# Fitting a nanobody to a Cellvibrio DUF3997 protein

The surface this nanobody covered was part strand and part loop. The strands offered exposed valines, while the loops carried a lysine, an aspartate and a neighbouring isoleucine and tyrosine. The target was a DUF3997 domain-containing protein from an unclassified Cellvibrio. All structures and outcomes here were computed rather than measured, and real binding may differ.

Target sequence: MKRVLLLFFAFFLSGCDSGTEWRDGKYEVIWIDTPGLSLNLNVGDGASVERVPPNVVAVGGNSHYIVVKQSNIKSKEIAYFYLEKEKDNIYKNANEIMKGPLSEAKFIELSRRLGLPKFTKEFHY

Starting nanobody: QVQLVESGGGLVQAGDSLRLSCAASGLTLSRPYPGWFRQAPGREREFVASIYRSGSIDYGTDSVKGRFAISRDNAKNTMYLQMNSLKPEDTAVYYCAALEVPSPSNSKVYWGQGTQVTVSS

Backbone model:
């Protein structure tokens, strides 16, 4: 029996290429249709909602937080993001839950203060 | 035109049960991810429960787990929230919501107008 978990978009996206590179519960770093990985929240039935758009280059999580390092596709500029798992749900837009884009300096400050998780998976393009 | 209409709210005593309904028009609840929220005066809106097409259920807090049960009747395009062993702290306006996900970067949430539930001691 084949699991076609990562091929589910809405109707017009069925049959698209995709792959999961990292998972923490319902949070996934995945590739859908285009080069580059995004952080998504799985909403079941083969669908997901985007939290951080491509290009995700590192990710980590703990019981409370997800952290993301992102490279801008054009400028290659690095931005940092985090979210609080307990405040998230499938009915929130990314701008309601994601903190960022943050500079590295600001992210380091917040990481110490909040106890943000370490990046445990890196992705190379 | 999408509409979500809640009903079944009212004034009850602690320990009582209520069944809320959310009737949908303009979308089919079997495809969107339907769920319930509540908001008490002066507080932020709180996620209560949602039901996936698979039948899996998410609860917002442990305080409602085991007392509340979400269900869906696809033939009537209606979602339900069975609330048992009600407590005064369950007093709130209850909203149904539905999430439509045409693509990961383009999701839309629909909200009902709400139904008041008041639990007196």

Residues are numbered sequentially along each chain, without an antibody scheme. At the start, the binder's CDR1, CDR2 and CDR3 loops joined its framework to surround target Tyr91. CDR2 also reached target Lys26 and Asp45, and CDR3 lay along target Val49 and Glu50. Each variant was made from the best design so far, the baseline, and compared with it.

## The rim of the interface

R31N replaced a CDR1 arginine that had no consistent contact with the target. With this mutation, the binder was predicted to rank alongside the baseline. The asparagine found no lasting partner either, which probably explained the indifference, and Arg31 stayed.

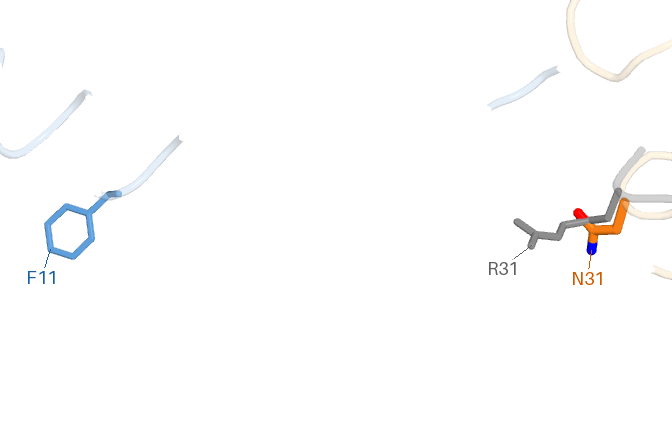
R31N is shown with target Phe11, with the old side chain in gray, the new one in orange and the target in blue. Each close-up shows one of several predicted models, with close polar atoms joined by dashes; some don't hold up in repeat predictions, and the text doesn't count them.

The next variant combined Y52T, E100L and S107N. Binder Tyr52 had hydrogen-bonded to target Lys26 and rested against Val43. In CDR3, Glu100 had no regular partner, and Ser107 only grazed target Val49 and Asn93. The predicted effect was stronger binding, and all three mutations entered the baseline.

Binder Thr52 just brushed target Val43 and Asp45, binder Leu100 stayed out of contact, and binder Asn107 settled against target Val49. In CDR2, Ser54 gained a hydrogen bond to target Asp45, while Arg53 stopped packing against that aspartate. The new contacts may have outweighed the lost ones, but no single mutation could take the credit.

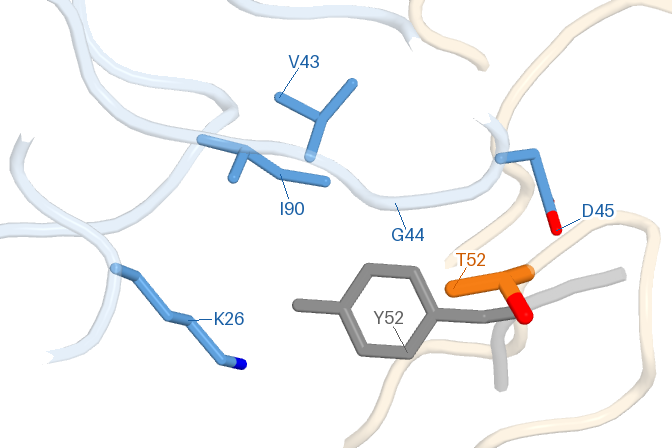
Y52T is shown with target Lys26, Val43, Gly44, Asp45 and Ile90.

## Around target Ile90 and Tyr91

R53S, D58R and L99I came together. Binder Arg53 had hydrogen-bonded through its backbone to target Asp45, binder Asp58 had formed a salt bridge with target Lys26, and binder Leu99 had leaned on target Ile90 and Tyr91. The computed effect on binding was strongly negative, and the variant was dropped. It could not be placed reliably on the target. An arginine facing a lysine may have turned attraction into repulsion, though either of the other mutations could have contributed.

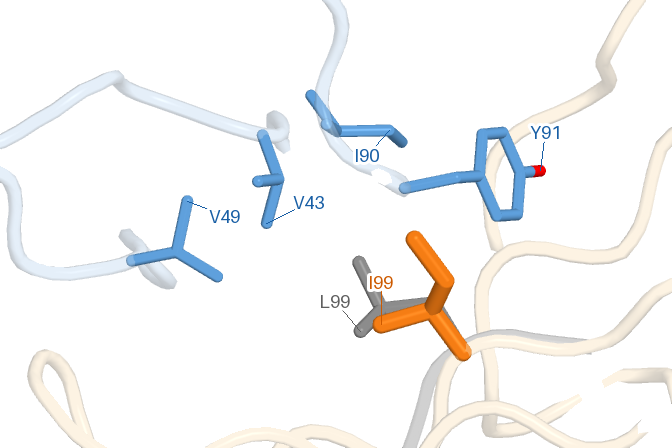
L99I, laid onto the baseline's pose, is shown with target Val43, Val49, Ile90 and Tyr91.

S50G removed a small CDR2 side chain that sat against target Tyr91. This binder was expected to bind less avidly than the baseline, so Ser50 remained. The glycine hardly reached the tyrosine, and although binder Leu99 picked up a contact with target Val49, that apparently did not replace the missing support.

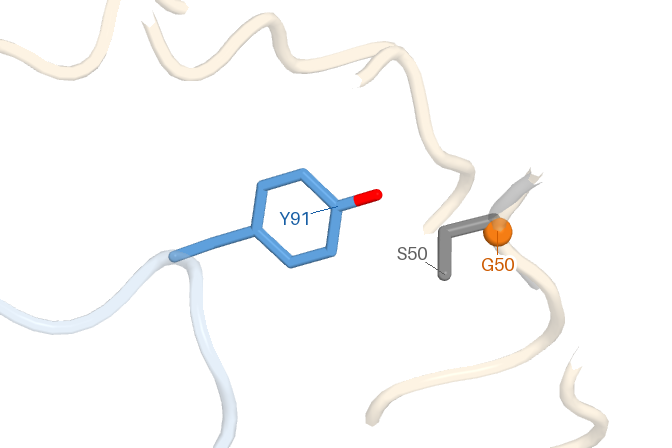
S50G is shown with target Tyr91.

L99N put an amide in place of the CDR3 leucine that touched target Ile90 and Tyr91. Predicted affinity fell sharply, and the mutation was discarded. No dependable binding arrangement emerged. Asparagine is close to leucine in size, so the likely cost was burying a polar group against a hydrophobic surface.

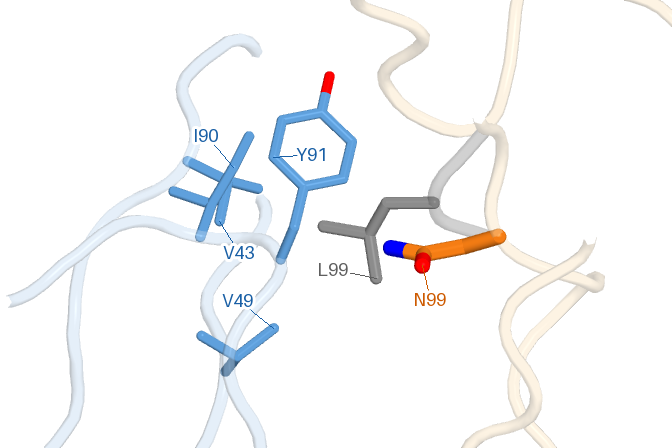
L99N, overlaid on the baseline's pose, is shown with target Val43, Val49, Ile90 and Tyr91.

L99F swapped the same leucine, beside target Ile90 and Tyr91, for an aromatic residue. The binder was predicted to rank far below the baseline, and Leu99 stayed. Again its position on the target was uncertain. Hydrophobicity alone seemed insufficient, perhaps because a broad, rigid ring did not fit the space that leucine filled.

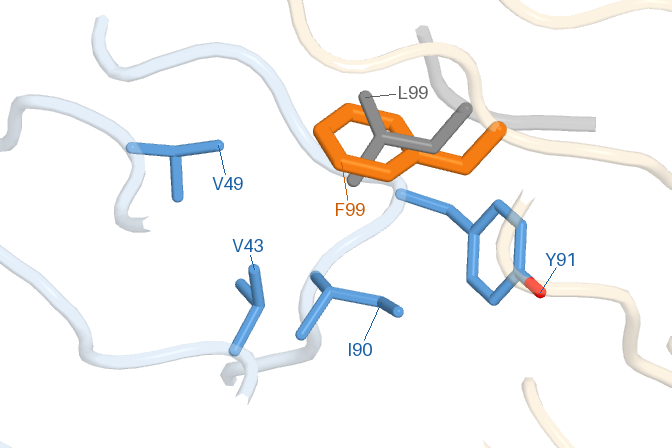
L99F is shown with target Val43, Val49, Ile90 and Tyr91.

## Along target Val43, Gly44 and Asp45

Y33W, D58N and P104I altered all three CDRs. Binder Tyr33 had contacted target Val43 and Ile90, hydrogen-bonded to the backbone of target Gly44, and used its own backbone to bond with target Tyr91. Binder Asp58 had paired with target Lys26, while binder Pro104 had touched target Ile32 and shared a backbone hydrogen bond with Glu50.

The modelled effect was much weaker binding, and none of the three was kept. With no trustworthy pose, the cause remained open: a bulkier ring, a lost charge and a looser CDR3 were all plausible.

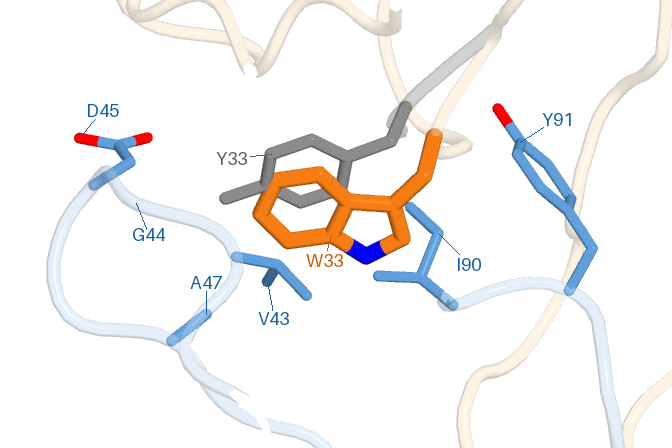
Y33W is shown with target Val43, Gly44, Asp45, Ala47, Ile90 and Tyr91.

T52L changed the CDR2 threonine that lightly touched target Val43 and Asp45. Its predicted effect on binding was negative, so Thr52 stayed. The leucine only skimmed target Val43 and Gly44, and binder Ser54 lost its hydrogen bond to target Asp45. That bond had also been absent with tyrosine here, suggesting that a small residue left room for it to form.

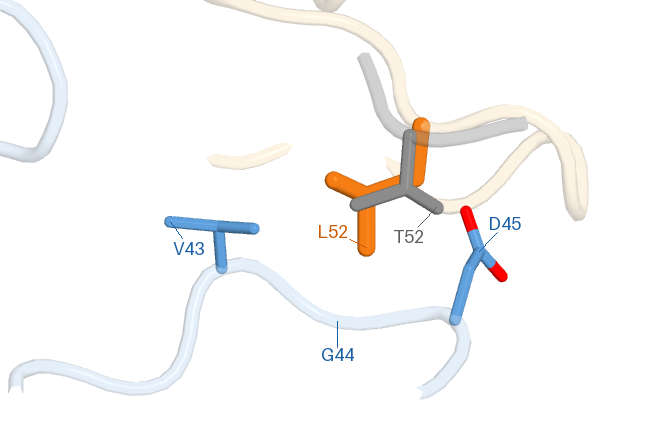
T52L is shown with target Val43, Gly44 and Asp45.

## CDR1 and its surroundings

P32A replaced a CDR1 proline that made no persistent contact with the target. This binder was expected to bind far more avidly, and it became the baseline. Ala32 had no regular target partner either, but binder Arg53 now lay against target Asp45, and binder Leu99 reached target Val49. Proline restricts the backbone, so removing it may have let the neighbouring residues settle better. The contacts alone did not explain so large a gain.

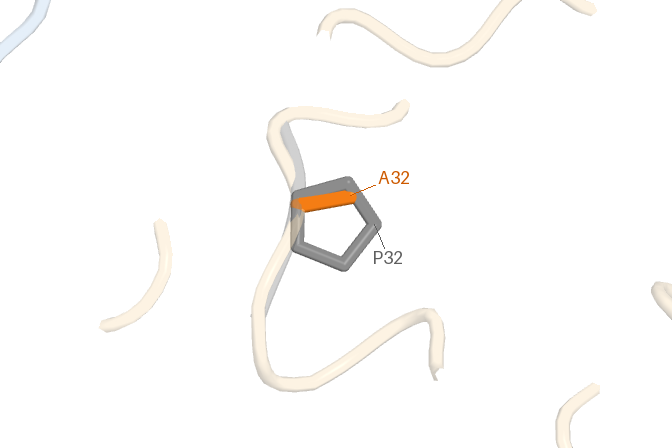
P32A is shown with no target residue close enough to draw.

P34V, S103G and N107A followed. Binder Pro34 had made a backbone hydrogen bond to target Tyr91. In CDR3, Ser103 had no lasting contact and Asn107 rested on target Val49. Computed affinity dropped steeply, and the baseline stood.

The valine kept the backbone bond, the glycine remained free, and the alanine still met target Val49. Binder Pro104 lost a contact with target Ser48, which hardly accounted for the result. Trading away a proline and adding a glycine may have made the loops too flexible.

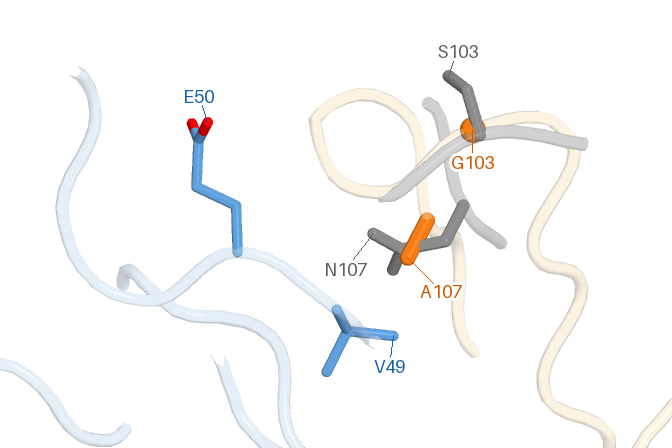
N107A and S103G are shown with target Val49 and Glu50.

Y33H changed the CDR1 tyrosine that lay against target Val43, bonded to the backbone of Gly44 and held Tyr91 through its own backbone. The variant was predicted to rank far below the baseline and was set aside. Histidine preserved the contacts with target Val43 and Tyr91, but its side-chain hydrogen bond went to the backbone of Val43 instead of Gly44. The shorter, more polar ring probably could not match tyrosine's reach and packing.

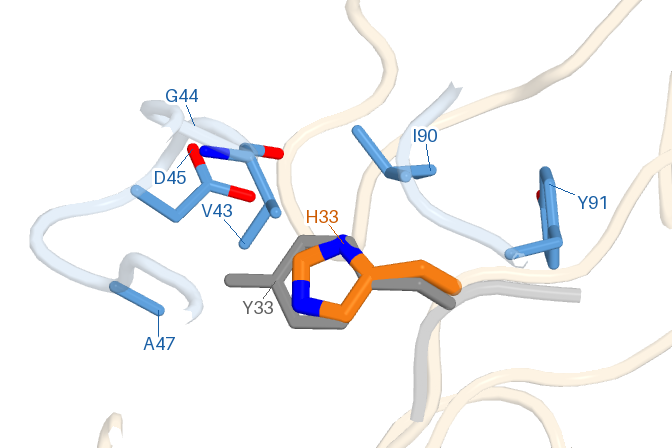
Y33H is shown with target Val43, Gly44, Asp45, Ala47, Ile90 and Tyr91.

G35M added a long side chain to the CDR1 glycine whose backbone hydrogen-bonded to target Tyr91. The expected effect was far weaker binding, and Gly35 was retained. Methionine reached target Ile90, but the backbone bonds from binder positions 33, 34 and 35 to target Tyr91 all vanished, as did the support from binder Ser50. The added bulk probably displaced the tyrosine from its seat.

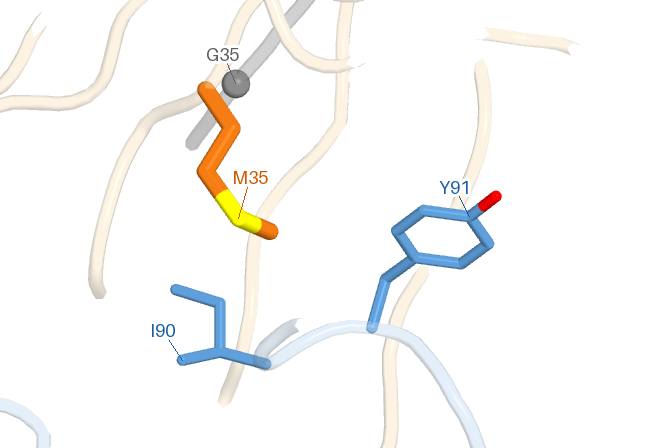
G35M is shown with target Ile90 and Tyr91.

## The contacts with target Asp45 and Tyr91

R53K exchanged one positive CDR2 residue for another. Arg53 had rested against target Asp45 and hydrogen-bonded to it through both backbone and side chain. The modelled effect on binding was neutral, and the arginine stayed. Lysine kept the packing and the bond from the binder's backbone, so the side-chain bond apparently added little.

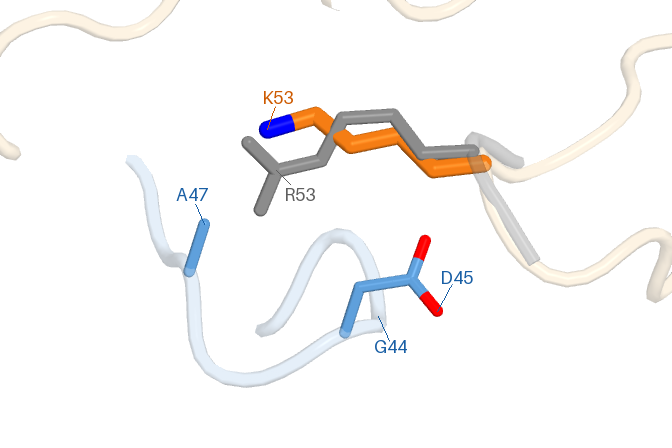
R53K is shown with target Gly44, Asp45 and Ala47.

V109T replaced a CDR3 valine that pressed against target Tyr91. The binder was expected to bind more avidly than the baseline, and the mutation was carried forward. Threonine maintained the contact and added a hydrogen bond to that tyrosine's backbone. Having nearly valine's shape, it probably supplied a useful hydroxyl without disturbing the fit.

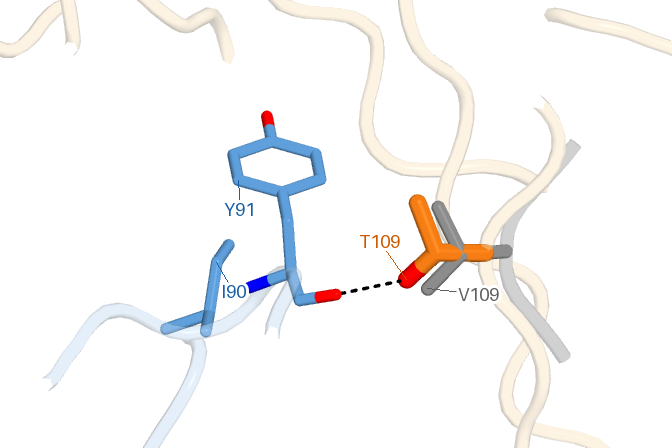
V109T is shown with target Ile90 and Tyr91.

G35D, S50F and A97V enlarged binder residues around target Tyr91, which Gly35 had held by a backbone hydrogen bond and Ser50 and Ala97 by close packing. Predicted affinity fell a long way, and the variant was rejected.

The new aspartate and valine touched the tyrosine, but position 35 lost its hydrogen bond and the phenylalanine made only glancing contact. Binder Arg53 and Ser54 also lost hydrogen bonds to target Asp45. Crowding may have shifted CDR2, though the mutations' separate roles were unresolved.

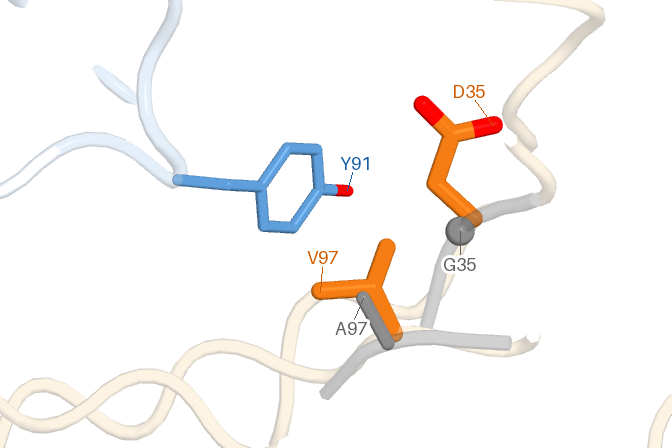
G35D and A97V are shown with target Tyr91.

## The interface as a whole

The best design carried P32A, Y52T, E100L, S107N and V109T. It was predicted to bind far better than the starting nanobody, with a confidently modelled interface.

Final nanobody: QVQLVESGGGLVQAGDSLRLSCAASGLTLSRAYPGWFRQAPGREREFVASITRSGSIDYGTDSVKGRFAISRDNAKNTMYLQMNSLKPEDTAVYYCAALLVPSPSNNKTYWGQGTQVTVSS

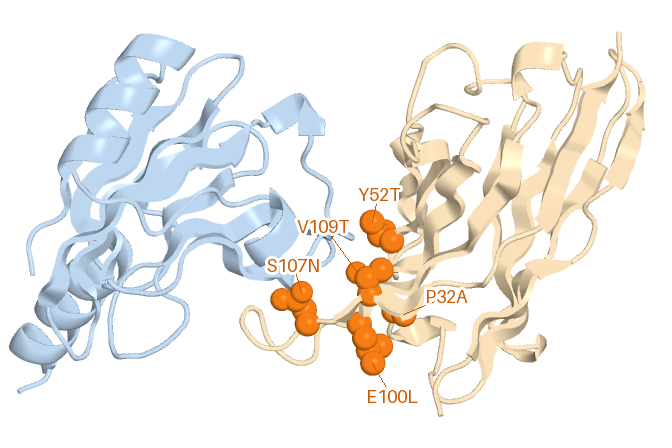
The final complex is shown with the target in pale blue, the binder in pale orange and the side chains that differ from the start as orange spheres.

The predictions favored a close fit around target Tyr91. On the binder, that meant backbone hydrogen bonds from positions 33 to 35, with tyrosine at 33 and glycine at 35, plus serine at 50, leucine at 99 and threonine at 109. Binder Phe37 and Ala97 completed the lining, though neither was varied alone.

Beyond that core, they favored alanine over proline at binder position 32 and threonine over leucine at 52, while arginine and lysine served about equally at 53. The best design also paired binder Ser54 with target Asp45, binder Asp58 with target Lys26, and CDR3 with target Val49 and Glu50. The changes to avoid, by these predictions, were adding bulk at binder position 35, stripping the side chain from 50, shortening Tyr33 to histidine, and giving position 99 a polar amide or an aromatic ring.